The binder covers a mixed surface on its target, a DUF3793 domain-containing protein from Erysipelotrichales. On one side is an exposed helix, which the binder's three helices gather around. On the other is a patch of strands and loops rich in aromatic residues, crossed by a long binder loop.

Target sequence: MPTDGLLFQEKLTNNAAPTLCAIKIASLFSINKTEIQNYQACIKYFNQYLHNFRLHMMILKNTGDRLLIYVYRYDQLYKLLQRNQVKDVLHSLGYPLETVPQTLGILKRKINSNQFPHEIGLFLGYPLDDVIHFMKREEAIYIGYWKVYGHLRNALKTFNKYDCAKTYLKYKLSHGCDLADVLI

Starting binder, a 92-residue minibinder: MTKEQKEKLAKLQKAFREMMQAQRESYLKNPDKVQFIPGSFLSKEYYEKQDKFIKDLEEYMKAAGLPMDFENYLEIQEELADWVDEQEEKEQ

Predicted complex (target, then binder):
């Protein structure tokens, strides 16, 4: 494990545990480059692990002192992008949807532009209807892992699963497992 | 359930409720930023409560003879969430 690797792993598991446990398509997390100075080696090291589980990690934004890192399960993201309602929304926003890498390239270009891509919630596995209401800048009825606009009981059950993944991974890693032992 | 199991469950229920309350308070402090990176805005209090919860969970699962795997843990945590909902309904 490289220098700063344990701190990097802590950020990864705190923010991406549901994705690492295969119950969420993808997660975002931000790191401070001054806190994790050896971040290039950390990203390389963990990407080698993640690849064996069809998980991928990429830098979406690199500005000032911060990195914005996107971690995703390729197969689940591919299936999401095949859904007709998702395609319709993303096509209207300028995504040709020919390949996953092309689609993520467009997302990366948008997040590095002057206008934040509010559709990013789809790439995080948030419910389509909640993302649509969010893009319209409506007031949410609940704030958890995402801003909820409808189907609150279902959202709360999902939030509990995500919370479970966070505490589960923290438990396993504190008891002598490394990350490769708990990935599926 | 044995008396030991009941006592450890009560401790676990309290620890879970306190952890979830601290999580909620953190989210409400940072509502504009939570949407995308919710773990980045959890308080020191949350992580202290999480540590206590994990310890109490391990003790309960050991007393109950349950292996600490994701499926068993998810089932217990879903039951804890239901218990919290029931308590808050009674307290309204």

Nothing here is measured in an experiment: every structure and every effect on binding is a computational prediction. Each variant is built on the running best, initially the starting binder, and compared with it. Edited residues always belong to the binder, and the residues they contact belong to the target.

## Variant 1: E58L, L74I, Q77L

In helix 2, E58 rests against the target's Y171 and H175, hydrogen bonding to the latter. In helix 3, L74 touches K161 and C164, while Q77 touches C164 and hydrogen bonds to T167.

The variant is predicted to bind much more weakly and is dropped. The new leucines keep contact with Y171 and C164 but cannot make the hydrogen bonds, and I74 loses its hold on the target. Losing polar partners and close packing together probably explains the fall.

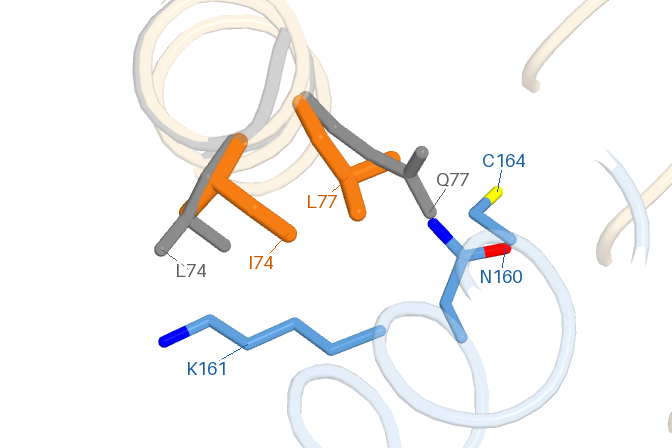
Q77L and L74I near target N160, K161 and C164, with the old binder laid onto the new pose; old side chains are gray, new ones orange and target residues blue. Dashes in these pictures mark polar contacts in a single prediction; the text counts only contacts that most of the models share.

## Variant 2: F16Y, Y46F, Y47N

F16 in helix 1 grazes the target's N160. In helix 2, Y46 brushes K166 and Y47 lies against N14.

The calculation disfavors this set, so it is left behind. Y16 gains a hydrogen bond to N160, but F46 makes no lasting contact, and N47 gives up N14 for a faint touch on K170. The new bond apparently fails to offset the changes in helix 2.

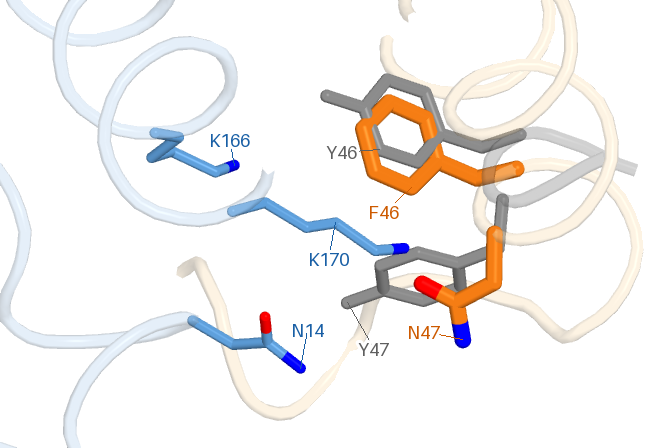
Y47N and Y46F, with target N14, K166 and K170.

## Variant 3: R24H, G39Y, D69F

R24 in helix 1 lies along the target's Y142 and hydrogen bonds to both that residue and the backbone of I143. Two loop residues make only glancing contact, G39 with N15 and D69 with Y168.

These edits are predicted to diminish binding and are not kept. Y39 reaches N15, P18, Y145 and K166, hydrogen bonding to Y145, while F69 stays peripheral. The shorter H24 still touches Y142 but loses the arginine's hydrogen bonds, which may outweigh the added packing.

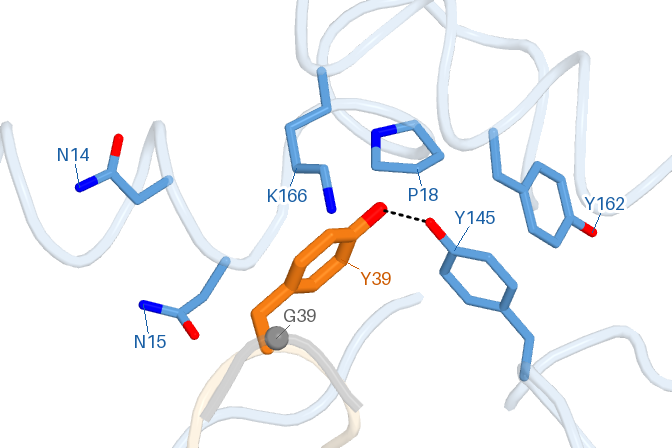
G39Y, with target N14, N15, P18, Y145, Y162 and K166.

## Variant 4: Y46W, Q50W, M68F

Y46 skims the target's K166. Q50, also in helix 2, touches T167 and hydrogen bonds to K170, and M68, in the loop before helix 3, leans on Y171.

Much weaker binding is predicted, and the running best stands. W46 finds no stable partner, W50 keeps its neighbors without the hydrogen bond, and F68 still meets Y171. The binder's S40 also loses its backbone bond to N15. The bulky rings seem to disturb the fit without reaching new surface.

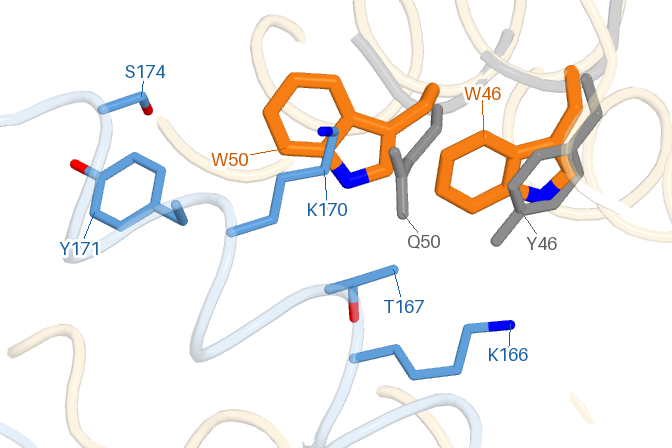
Q50W and Y46W, with target K166, T167, K170, Y171 and S174.

## Variant 5: F36Y, S40E, A81K

In the long loop, F36 nestles among the target's F116, I120 and F134, and S40 hydrogen bonds to N15 through both backbone and side chain. A81 in helix 3 only just reaches N160.

This variant is predicted to bind more tightly and becomes the running best. Y36 keeps the hydrophobic contacts. E40 retains the backbone bond to N15 and adds a hydrogen bond to S30 and a salt bridge with R66. K81 settles against N160, which also gains a bond to the backbone of the binder's Q77. The new polar links are a plausible cause, though no edit can be credited alone.

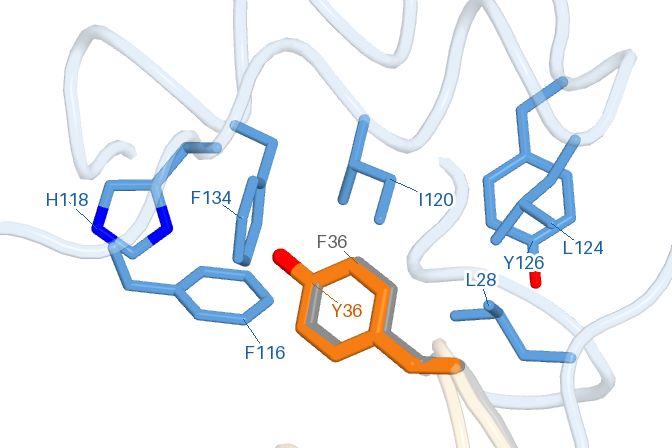
F36Y, with target L28, F116, H118, I120, L124, Y126 and F134.

## Variant 6: Q50S

Q50 sits against the target's T167 and hydrogen bonds to K170.

Serine here is predicted to weaken binding, so glutamine stays. S50 makes only faint contact with either residue. Although polar, it is probably too short to bridge the gap to the target helix.

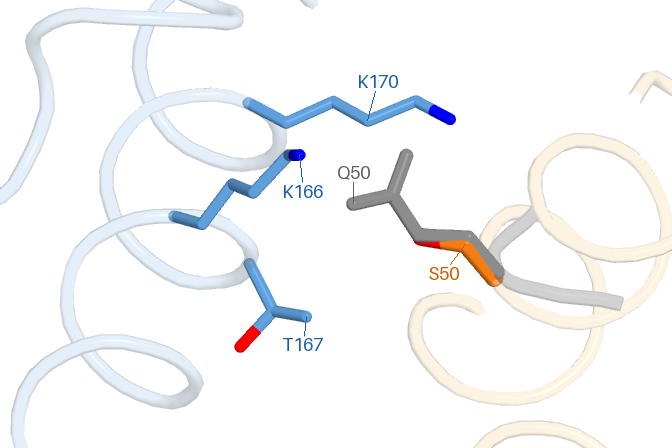
Q50S, with target K166, T167 and K170.

## Variant 7: D51E

D51 in helix 2 forms a salt bridge with the target's K170.

Predicted binding is essentially unchanged, and the edit is not adopted. E51 keeps the negative charge but has no consistent target contact. The salt bridge may be worth little, as is common for charge pairs exposed to water.

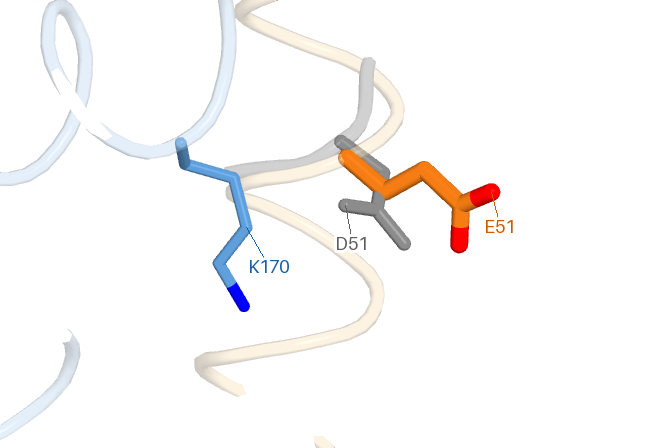
D51E, with target K170.

## Variant 8: D69N

D69, just before helix 3, lightly brushes the target's Y168.

The calculation shows no real preference, so aspartate remains. N69 makes the same slight contact, suggesting that the negative charge matters little at this edge of the interface.

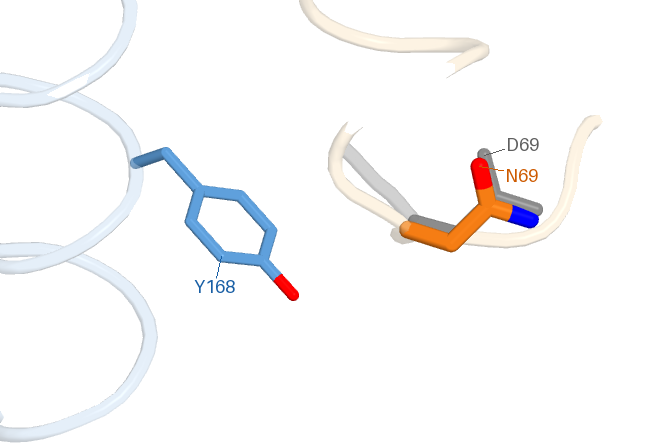
D69N, with target Y168.

## Variant 9: Y47F

In the running best, Y47 has only a marginal contact with the target's K170.

This variant is predicted to bind about as well and is not carried forward. F47 skims N14 and K170, so the tyrosine hydroxyl appears dispensable.

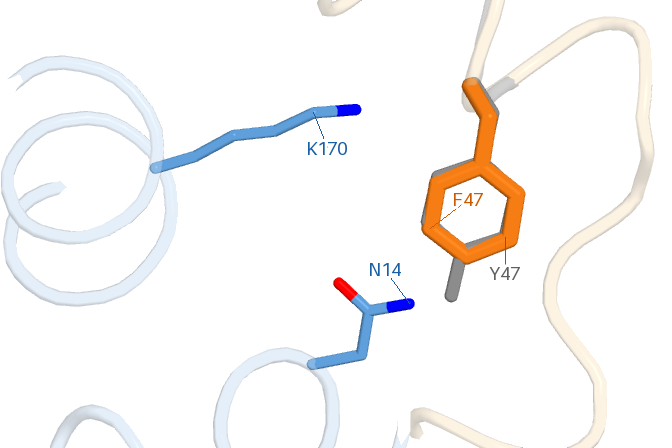
Y47F, with target N14 and K170.

## Variant 10: D51R

This edit reverses the charge of D51, the salt bridge partner of the target's K170.

Computed binding hardly moves, and D51 stays. R51 makes no persistent contact, and the binder's Q50 loses its hydrogen bond to K170. As with glutamate, the salt bridge appears expendable. The result also suggests that the cost of Q50S involves more than its hydrogen bond.

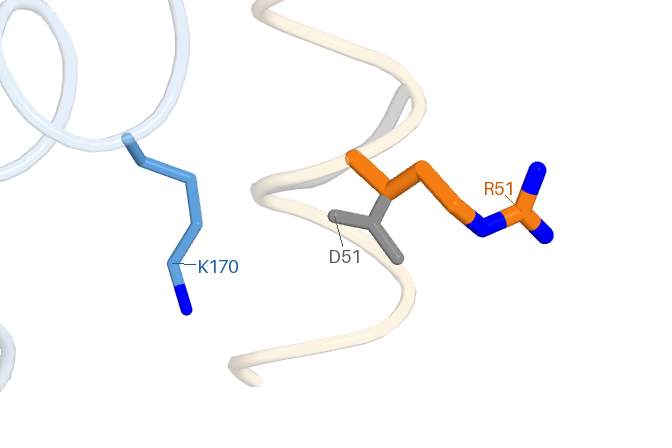
D51R, with target K170.

## Variant 11: M20E, Q50W, I54Y

M20 in helix 1 grazes the target's D163. Q50 touches T167 and bonds to K170, while I54, a turn further along helix 2, fits against T167, K170 and Y171.

The trio is disfavored by the calculation and discarded. E20 has no lasting contact, W50 lies against K166 and K170, and Y54 loses Y171. The binder's M19 and F53 also come away from T167, so the larger rings may be prying the helices apart.

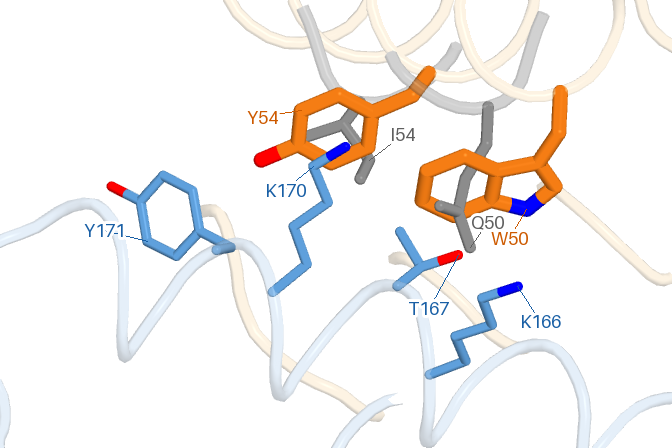
I54Y and Q50W, with target K166, T167, K170 and Y171.

## Variant 12: M68Q

The loop residue M68 rests on the target's Y171.

Glutamine is predicted to boost binding, and this variant takes over as the running best. Q68 still lies against Y171, and the gains appear nearby: the binder's E58 hydrogen bonds to Y171, and its F70 reaches C21 and I23, although Q50 loses contact with T167. A polar side chain of similar length may suit this rim position and let its neighbors settle.

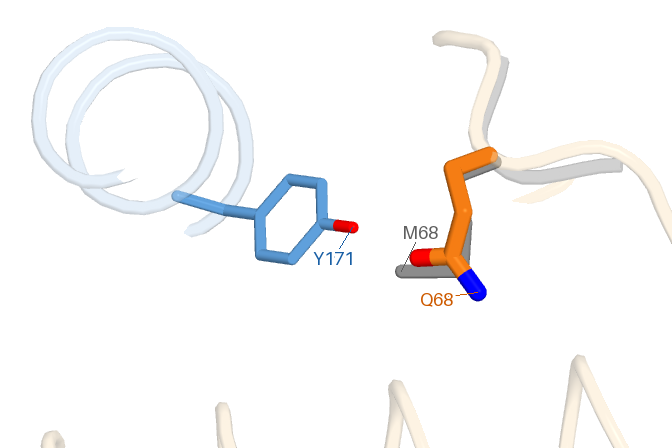
M68Q, with target Y171.

## Variant 13: M19R, F70M, Q77D

M19 in helix 1 touches the target's T167. F70 in helix 3 is surrounded by C21, I23, C164, A165 and Y168. Q77 touches C164 and hydrogen bonds to T167 and, through its backbone, to N160.

The variant is predicted to bind far more weakly and is rejected. R19 forms a salt bridge with D163, but M70 keeps only C164 of the old pocket, adding a backbone bond to N160, and D77 disengages. The whole binder shifts, and its R24 loses Y142. Removing the aromatic anchor and shortening residue 77 together may unseat helix 3.

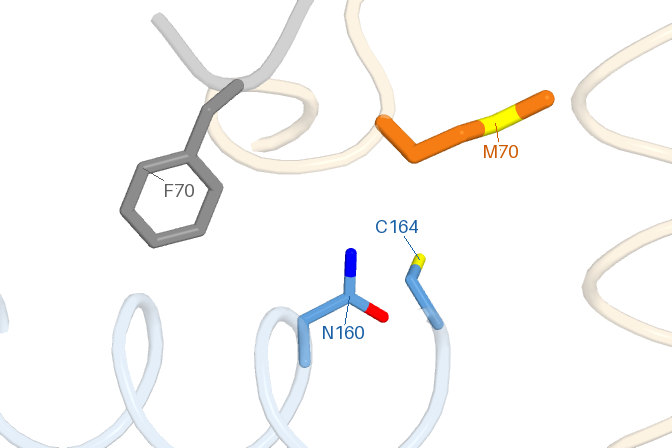
F70M near target N160 and C164, with the old binder laid onto the new pose.

## Variant 14: M19F, R24F, L42S

M19 contacts the target's T167, R24 holds Y142 and the I143 backbone through hydrogen bonds, and L42 in the long loop brushes K166.

The calculation strongly disfavors the combination, which is set aside. F19 still meets T167, but neither F24 nor S42 stays in touch with the target. As in variant 3, losing the arginine's reach and hydrogen bonds is a likely cost, though neither variant isolates it.

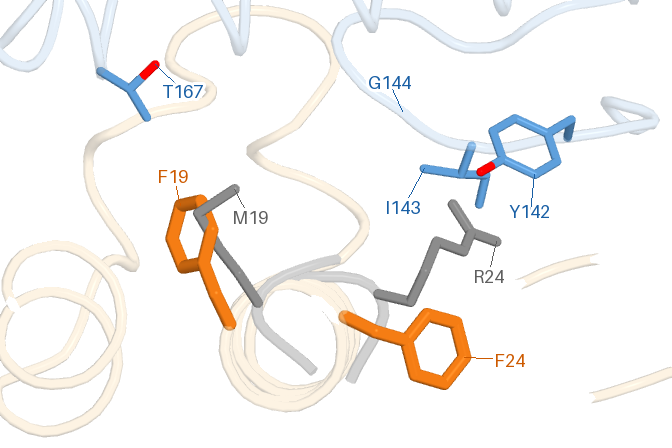
R24F and M19F, with target Y142, I143, G144 and T167.

## Variant 15: Q23E, Y36F, Q68M

Q23 in helix 1 hydrogen bonds to the target's D163. Y36 now contacts L124 as well as F116, I120 and F134, and Q68 lies on Y171. The last two edits restore starting residues.

Binding is predicted to weaken, so none is kept. E23 pairs with K166 but puts a negative charge beside D163, and F36 loses L124. With M68 back, the binder's E58 loses its bond to Y171 and its F70 loses C21. Charge repulsion and the reversal of variant 12 could both contribute.

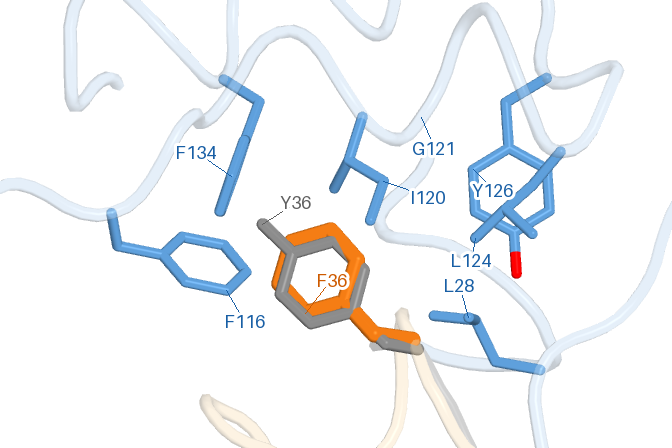
Y36F, with target L28, F116, I120, G121, L124, Y126 and F134.

## Variant 16: Y73M

Y73 in helix 3 spans the target's C164, Y168 and Y171.

Predicted binding stays about level, and tyrosine is retained. M73 touches only Y168, but the binder's Q68 gains hydrogen bonds to Y171 and, through its backbone, to K172. These may compensate for the lost packing.

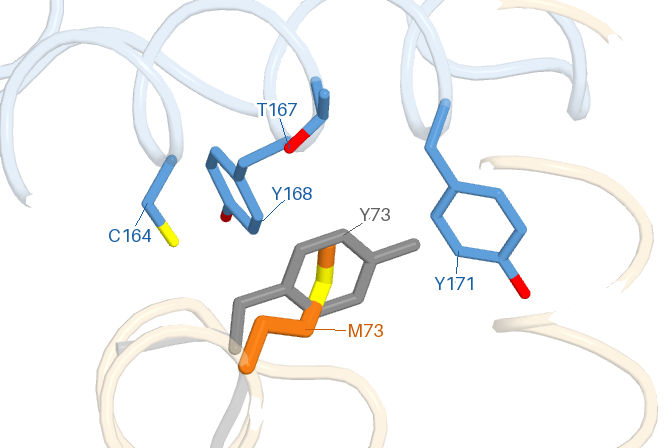
Y73M, with target C164, T167, Y168 and Y171.

## Variant 17: E58W

E58 lies against the target's Y171 and hydrogen bonds to it.

Tryptophan is predicted to diminish binding and is not taken up. W58 keeps both interactions and adds H175, while the binder's F70 loses C21. The contacts do not clearly explain the result.

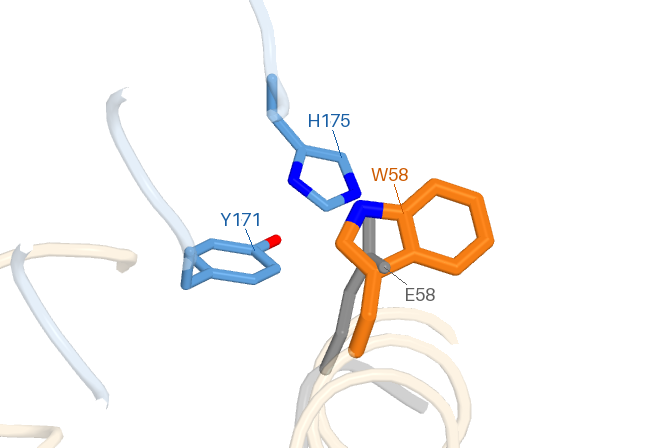
E58W, with target Y171 and H175.

## What the target wants

The best design overall is variant 12, which carries F36Y, S40E, M68Q and A81K and is predicted to bind more tightly than the starting binder.

Final sequence: MTKEQKEKLAKLQKAFREMMQAQRESYLKNPDKVQYIPGEFLSKEYYEKQDKFIKDLEEYMKAAGLPQDFENYLEIQEELKDWVDEQEEKEQ

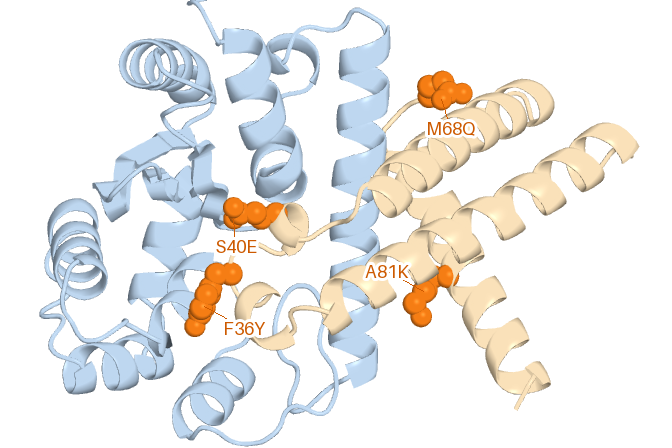
The final complex, with the target pale blue, the binder pale orange and side chains that differ from the start as orange spheres.

Along the target helix from N160 to Y171, the predictions favor close hydrophobic packing from the binder's I54, F70 and L74, bordered by polar side chains with enough reach: Q50, E58, Q68 and Q77. Single edits support the choices at 50, 58 and 68, while the others rest on contacts and combined edits.

Elsewhere, the favored binder has an aromatic residue at 36 for the target's pocket around F116, I120 and F134, a glutamate at 40 facing S30 and R66, and an arginine at 24 for Y142 and I143. Binder positions 47, 51, 69 and 73 tolerate the single edits tried.

The predictions argue against shortening the binder's Q50, placing tryptophan at 58 or crowding the helix interface with large rings. More tentatively, they discourage putting an acid next to the target's D163 or trading hydrogen bonding side chains for hydrophobic ones.